The target was a GST N-terminal domain-containing protein from Clostridia bacterium.

Target sequence: MLKLYGTTACPSCRRVLEFARKHNIEVEEKDISTDEQSVKEVLEIGGKRQVPLLVDESANISMYESEEIIDYLKQKYVKEDSLLD

Starting minibinder: PPPPIINITREPRRERERRRGREDDYYYRVRLRDGRSYRIAPRTFRRLIAAGADAAEIIRIARRAAQ

This is the structural model for those sequences.
Amino acid sequence: MLKLYGTTACPSCRRVLEFARKHNIEVEEKDISTDEQSVKEVLEIGGKRQVPLLVDESANISMYESEEIIDYLKQKYVKEDSLLD
Amino acid sequence: PPPPIINITREPRRERERRRGREDDYYYRVRLRDGRSYRIAPRTFRRLIAAGADAAEIIRIARRAAQ
């Protein structure tokens, strides 16, 4: 299951969500500005309040930075003949 | 328990590595919670992710490639 920690005022977070929606990738959104439990989770995972933060629970991976997150999602969920294979 | 992989970023390929005739512009750098990191070739990383590899498998492969 994919979780994306972010805020509504975060343009980088919106870029990730727009990419996921475009490619029908299901992502559970966690808003750290309005949900105290999500703040606790970000602190436990990353050690600091940093967003966007992607957590891929099935792979046990976390990562930051919208551009890197988008690249990861593209590799895992966007099925096409290998991009440059 | 927090994920063992805390970040994955693309690292630019250096000029000297262009001698293979095929040029990927980058490597993936996988950073671990314990402070270690490894580079993975892009084709290898893409295959691992497409196959559903988890953090343990990615780390295992990355360590082997580093040796």
């Amino acid at each position: 299951m994919l979780k994306l920690y972010g805020t509504t005022a975060c343009p980088s977070c919106r870029r990730v969500l727009e990419f996921a929606r475009k490619h029908n990738i299901e992502v559970e959104e966690k808003d750290i500005s309005t949900d105290e439990q999500s703040v606790k989770e970000v602190l436990e995972i990353g050690g600091k309040r940093q967003v966007p933060l992607l957590v891929d629970e099935s792979a046990n991976i976390s990562m930051y930075e919208s551009e890197e997150i988008i690249d990861y999602l593209k590799q895992k969920y966007v099925k096409e003949d290998s991009l440059l294979d | 328990p927090p994920p063992p992989i805390i970040n994955i970023t693309r690292e630019p390929r250096r000029e000297r590595e262009r001698r293979r005739g095929r040029e990927d512009d980058y490597y993936y750098r996988v950073r671990l919670r314990d402070g270690r990191s490894y580079r993975i070739a892009p084709r290898t990383f893409r295959r691992l992710i497409a196959a559903g590899a988890d953090a343990a498998e990615i780390i295992r492969i990355a360590r082997r490639a580093a040796q």

All structures and binding effects described here were model predictions, and none should be taken as an experimental finding.

We first examined I49->E, which greatly diminished predicted binding. In the starting design, which served as the baseline, I49 projected from the binder's second helix against Y72, Q75 and K76 on a target helix. With glutamate there, the model could not place the binder reliably. An aromatic ring and the hydrocarbon stems of glutamine and lysine offer a largely nonpolar seat, so the cost of burying a charge probably outweighed any attraction to K76.

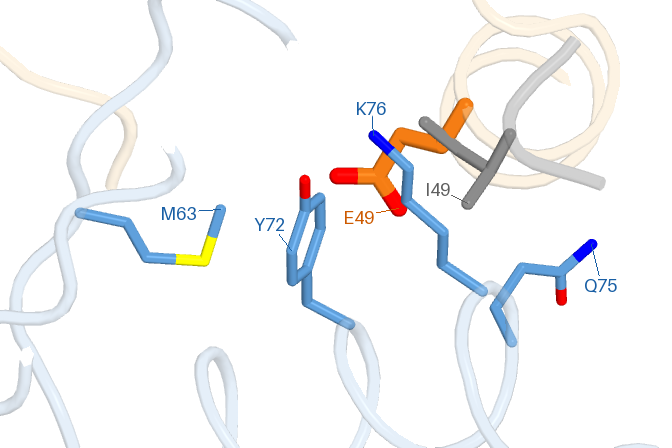
I49->E beside target M63, Y72, Q75 and K76, with the old side chain in gray, the new one in orange and the target's residues in blue. These views use one predicted model apiece and draw its polar contacts as dashes; only those that persist from model to model count as bonds in the text.

The P2->I variant was expected to bind about as well as the baseline. P2, in the binder's N-terminal tail, only grazed target E44 and I45, and isoleucine found no lasting partner. Elsewhere, the backbone of binder I6 gained a hydrogen bond to target S62, while binder R33 lost one to the backbone of target I45. The replacement was not kept.

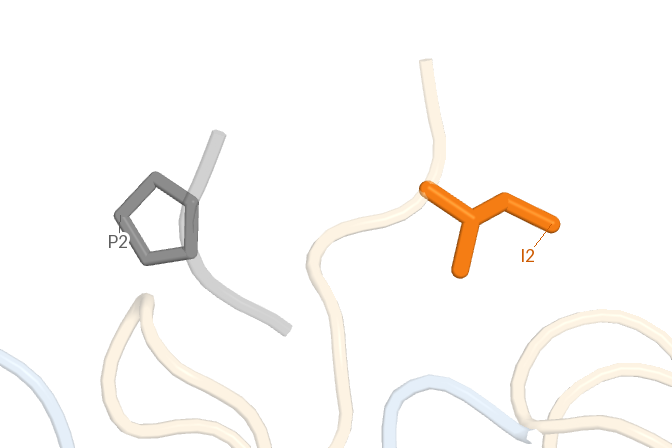
P2->I, with the old binder laid onto the new pose and no target residue near enough to draw.

For N7->D, the affinity prediction came back flat. N7, in the binder's first strand, paired backbone to backbone with target S62 and hydrogen-bonded to the backbone of target Y64. The similarly shaped aspartate kept these bonds, leaned against Y64 and formed a salt bridge with target K48. Binder R10, however, gave up its salt bridge to target D71 as binder R46 acquired one. Gains and losses apparently balanced, and N7 stayed.

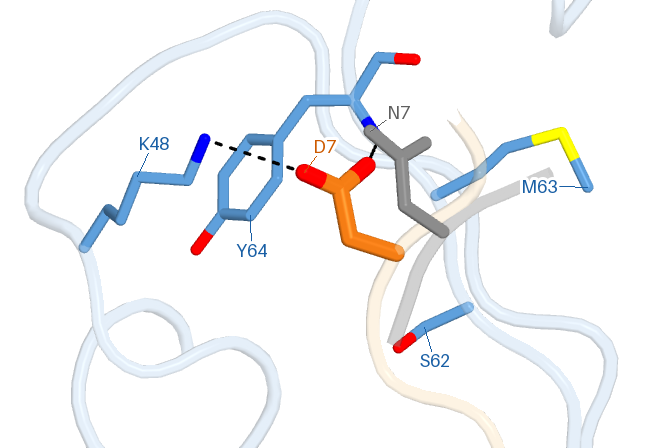
N7->D with target K48, S62, M63 and Y64.

In the I6->E variant, predicted recognition of the target was poorer. I6, also in the first strand, had only brushed target S62, M63 and Y64. Glutamate made a backbone hydrogen bond to S62, but its binder neighbors I5 and N7 each lost hydrogen bonding to that serine. Isoleucine branches at its beta carbon and favors an extended backbone, so it may have been steadying the strand despite touching so little.

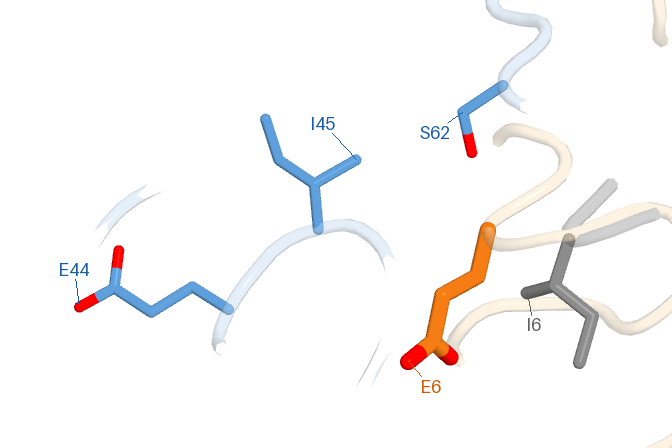
I6->E with target E44, I45 and S62.

According to the prediction, I49->Y bound far worse than the baseline. The isoleucine's fit against target Y72, Q75 and K76 gave way to a complex with no dependable arrangement. Tyrosine offers plenty of nonpolar surface, but its long, rigid ring was presumably too large for the site. Together with the glutamate result, this suggested that shape mattered here as well as hydrophobicity.

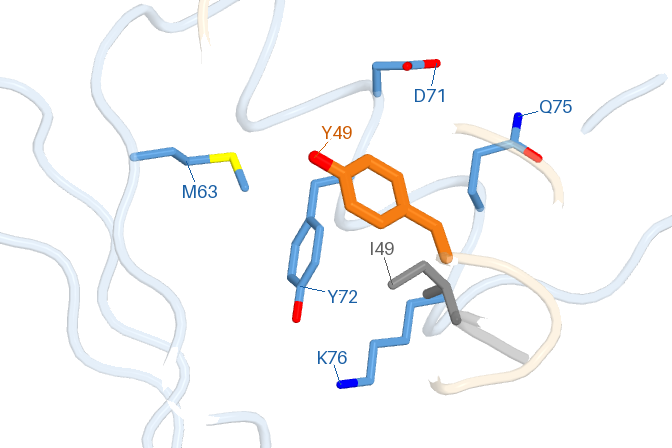
I49->Y with target M63, D71, Y72, Q75 and K76.

Next came T9->H, which left predicted binding essentially unaffected. T9, in the binder's first strand, rested against target E68, whereas histidine hardly reached it. The tail also rearranged: binder I5 picked up target I45, N60 and S62, while binder P3 and P4 let go of N60. Either the threonine contact was worth little or the tail compensated, and the baseline stood.

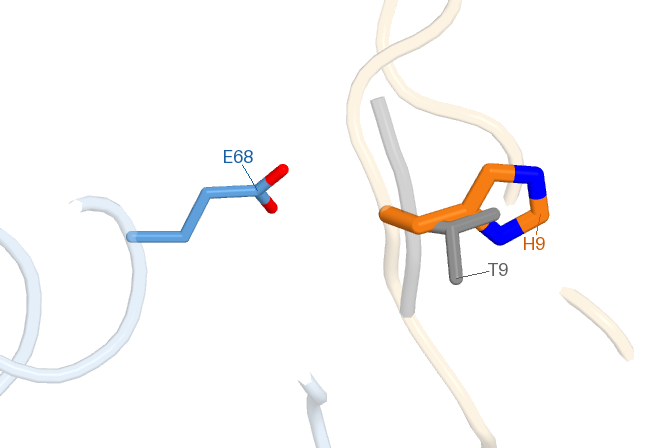
T9->H near target E68, with the old binder laid onto the new pose.

The I6->K variant was predicted to bind much less avidly than the baseline. Like glutamate, lysine exchanged the isoleucine's glancing contacts for a backbone hydrogen bond to target S62. Binder I5 lost both its backbone pairing with S62 and its contact with target I61, and binder I8 now paired with S62. Since both charges had fared badly, losing the branched, nonpolar side chain seemed a better explanation than repulsion by any one target residue.

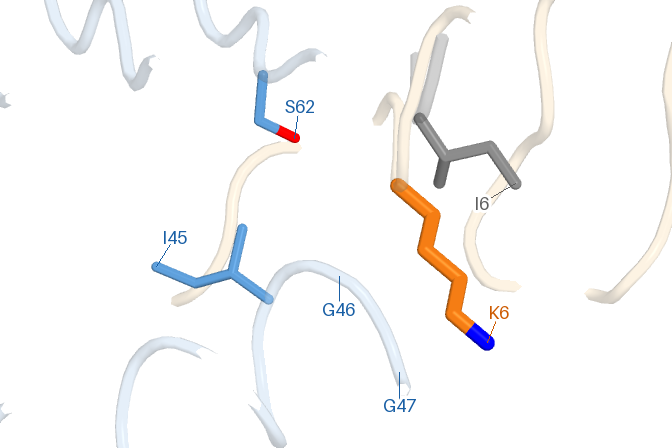
I6->K with target I45, G46, G47 and S62.

For I49->V + A53->L + D54->E, predicted affinity went down. Valine still touched target Y72 and K76 but, being a carbon shorter, no longer reached Q75. In the loop before the binder's third helix, L53 lost the alanine's faint contact with target A59, while E54 lay against A59 as the aspartate had. An underfilled site at position 49 was a plausible cause, although the other replacements and altered contacts along the first strand could have contributed.

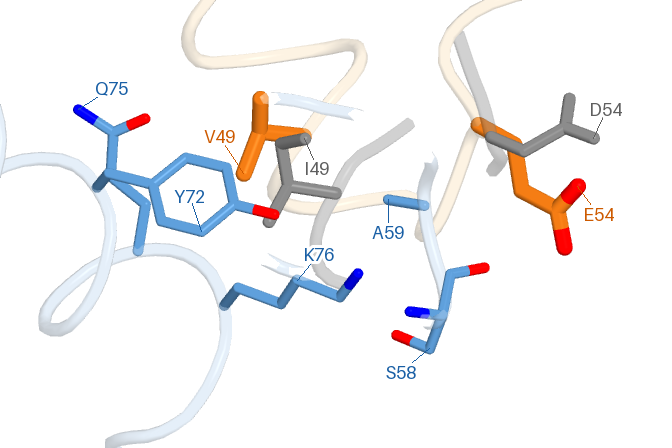
I49->V and D54->E with target S58, A59, Y72, Q75 and K76.

In the I6->T + I8->T + D54->N variant, modelled recognition was weaker. Binder I8 had nestled against target I61 and M63, a hydrophobic patch that the smaller, more polar threonine scarcely engaged. T6 made a backbone hydrogen bond to target S62, and N54 preserved the contact with target A59. Threonine is also beta-branched, so branching alone seemed insufficient for this strand, though no replacement could be blamed individually.

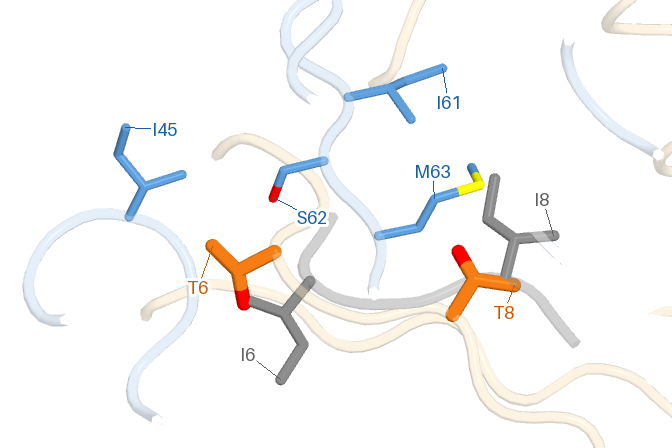
I6->T and I8->T with target I45, I61, S62 and M63.

The model had I5->H binding better than the baseline. I5, just ahead of the binder's first strand, had leaned on target I61 and paired with the backbone of S62. Histidine, whose ring can both donate and accept hydrogen bonds, lay along target N60, I61 and S62, bonding to the backbone of N60 and to S62. The pose shifted with it. Binder I6 now paired with the backbones of N60 and S62 and settled against I61, while binder N7 gave up its backbone pairing. This new alignment of the strands probably contributed to the gain, and I5->H became the baseline.

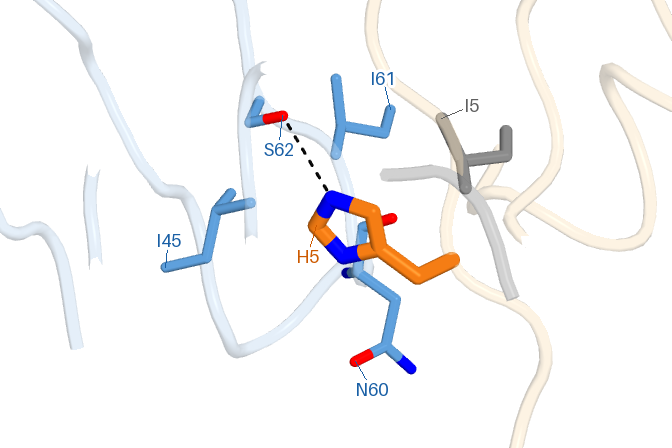
I5->H with target I45, N60, I61 and S62, the old binder laid onto the new pose.

On that background we examined I6->S + N7->F + I8->Y, and predicted binding was diminished. Serine maintained the backbone pairing but could not cover target I61. F7 spread across target G46, S62, M63 and Y64 at the cost of the asparagine's hydrogen bond to S62, and Y8 added target I61 to the isoleucine's contact with M63. Binder H5 lost its hydrogen bonds to N60 and S62. The extra aromatic surface apparently did not repay these losses.

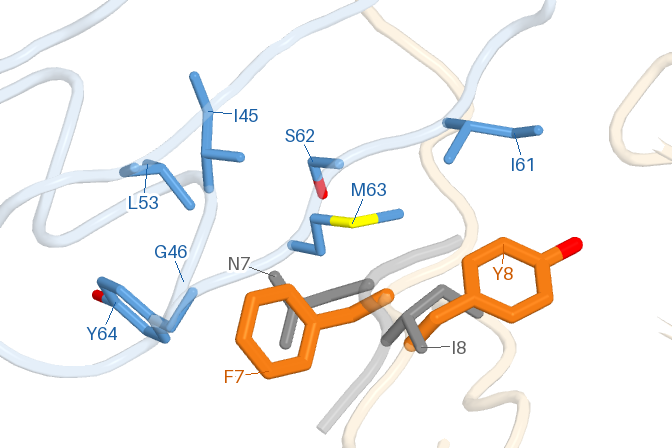
N7->F and I8->Y with target I45, G46, L53, I61, S62, M63 and Y64.

The I6->S + I8->V + A55->E variant was expected to bind far less avidly than the baseline. S6 again left target I61, although V8 touched both I61 and M63. At the start of the binder's third helix, E55 retained the alanine's backbone bond to target A59, added a hydrogen bond to N60 and reached I61. Binder H5 exchanged its earlier hydrogen bonds for a different one to N60. Losing I6 while bringing a charge up to hydrophobic I61 may have been costly, but these effects could not be separated.

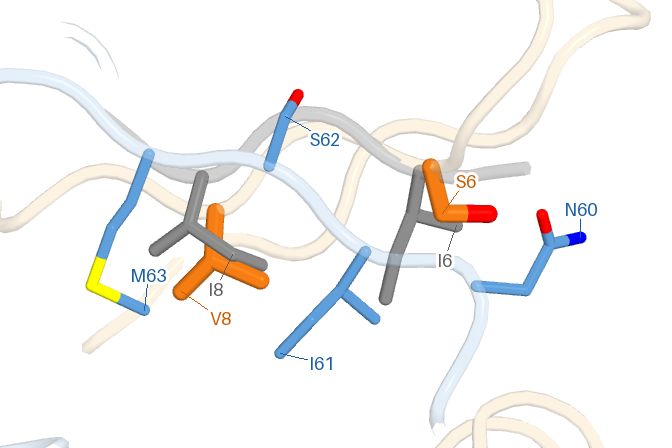
I8->V and I6->S with target N60, I61, S62 and M63.

For I8->P + Y28->L + R46->L, computed affinity fell sharply. Proline still touched target M63 but, lacking an amide hydrogen, lost the backbone pairing with S62. In the binder's second strand, leucine could not reproduce the hydrogen bond from Y28 to target E68. In its second helix, L46 lay against target D71 and Q75 without the arginine's salt bridge to D71. Each replacement removed a polar anchor, and any of them could have mattered.

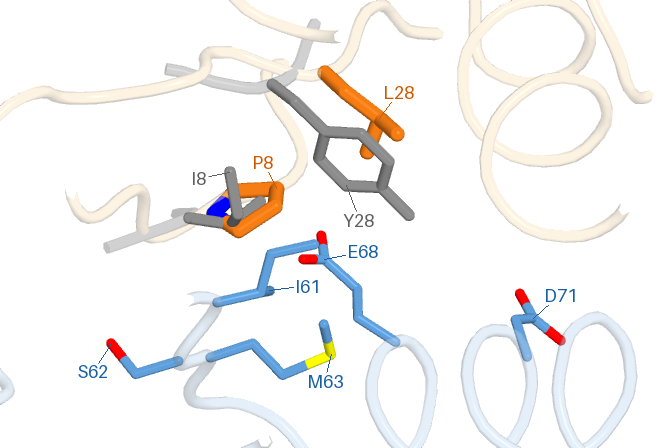
I8->P and Y28->L with target I61, S62, M63, E68 and D71.

In the N7->H + D25->L + S37->T variant, predicted recognition was better. Binder N7 had touched target G46 and hydrogen-bonded to S62. Histidine covered G46, S62, M63 and Y64, much as phenylalanine had, but also bonded to both the side chain and the backbone of S62. Binder positions 25, in a loop, and 37, in the third strand, had no stable target contact before or after. H7 was therefore the likeliest contributor, though it was not tested alone. All three replacements entered the baseline.

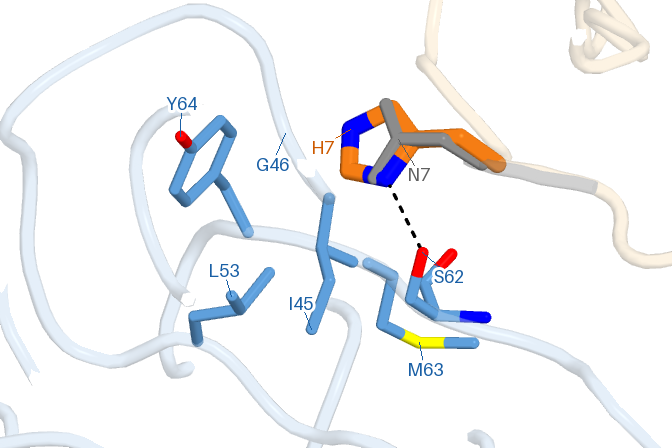
N7->H with target I45, G46, L53, S62, M63 and Y64.

According to the prediction, I61->A bound about the same as the baseline. This was the binder's own I61, in its third helix, and neither it nor the alanine made lasting contact with the target. That fitted the neutral result, and the isoleucine was retained.

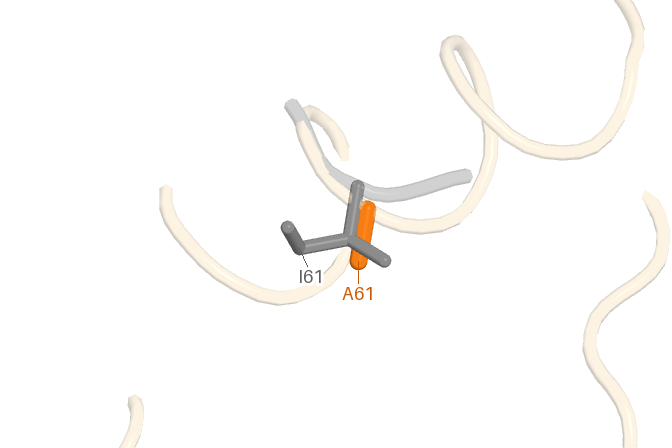
Binder I61->A, with no target residue near enough to draw.

We then examined P4->T + Y28->H + R46->M, which reduced predicted binding. In the binder's tail, T4 turned a passing contact with target N60 into a backbone hydrogen bond. H28 kept the hydrogen bond to target E68 but lost the tyrosine's close packing, and binder R10 also stopped resting against E68. M46 touched target D71, Y72 and Q75 but could form no salt bridge. A weaker hold on the acidic residues was a reasonable explanation, although positions 28 and 46 had again changed together.

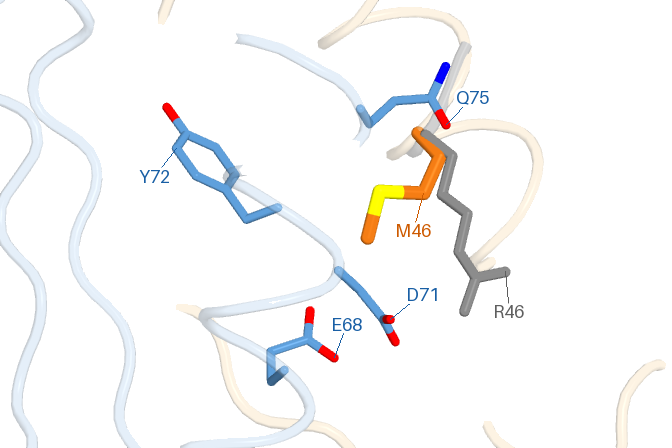
R46->M with target E68, D71, Y72 and Q75.

The P1->G variant was predicted to bind more avidly than the baseline. Neither proline nor glycine at the binder's N-terminus held any contact with the target. Glycine allows more backbone freedom, but the contacts did not explain the improvement. The replacement was carried forward.

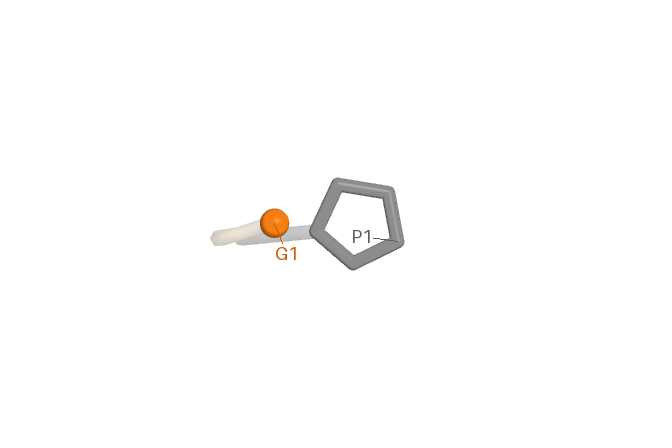
P1->G, with no target residue near enough to draw.

For I8->F + A50->S + A55->Y, predicted affinity dropped steeply. In the binder, I8 had paired with the backbone of target S62, A50 had skimmed target Q75 and K79, and A55 had sat against target N60 while bonding to the backbone of A59. The variant yielded no trustworthy complex, so its contacts could not be read. Bulky rings at positions 8 and 55 may have crowded the target's strand, but that remained conjecture.

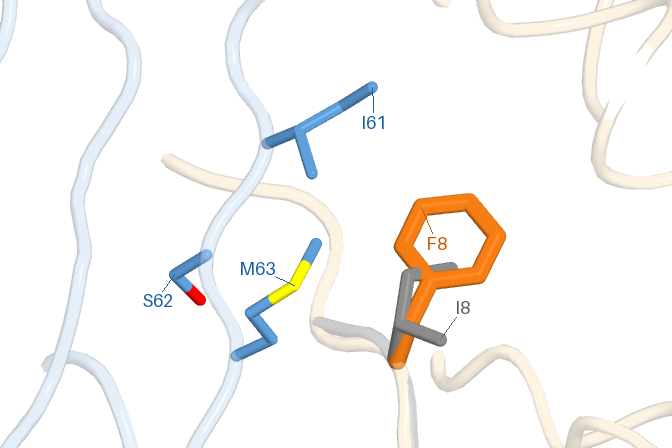
I8->F with target I61, S62 and M63.

The best design overall thus carried P1->G + I5->H + N7->H + D25->L + S37->T. It was predicted to bind far better than the starting design, with a confidently modelled interface.

Final sequence: GPPPHIHITREPRRERERRRGREDLYYYRVRLRDGRTYRIAPRTFRRLIAAGADAAEIIRIARRAAQ

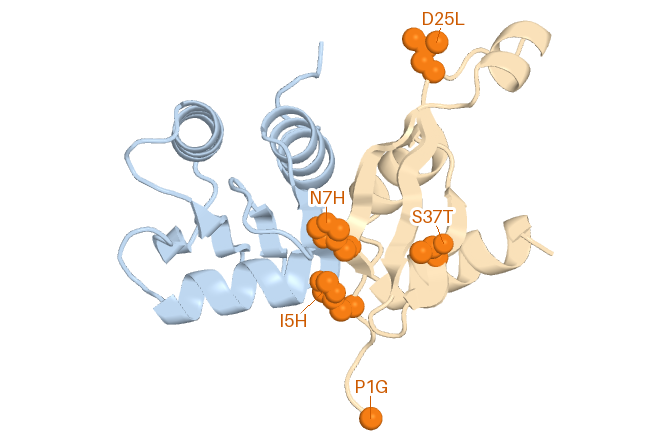
The whole final complex, with the target in pale blue, the binder in pale orange and the side chains that differ from the start as orange spheres.

The predictions favored a binder that paired with the target's N60 to Y64 strand through the backbones of binder positions 6 and 8. Isoleucine was preferred at both, with I6 covering target I61, while histidines at 5 and 7 combined ring packing with hydrogen bonds to target S62. Charges at position 6 were disfavored, as was every combination that replaced I8.

Against the target's helical face, the predictions favored a medium-sized aliphatic residue at binder position 49, with isoleucine fitting Y72, Q75 and K76 where glutamate and tyrosine fared very poorly. Target E68 and D71 were best served by arginines at binder positions 10 and 46 and tyrosine at 28, and the small binder A55 suited target A59 and N60. These last preferences were less certain, because R10 was never replaced and the others changed only in combinations.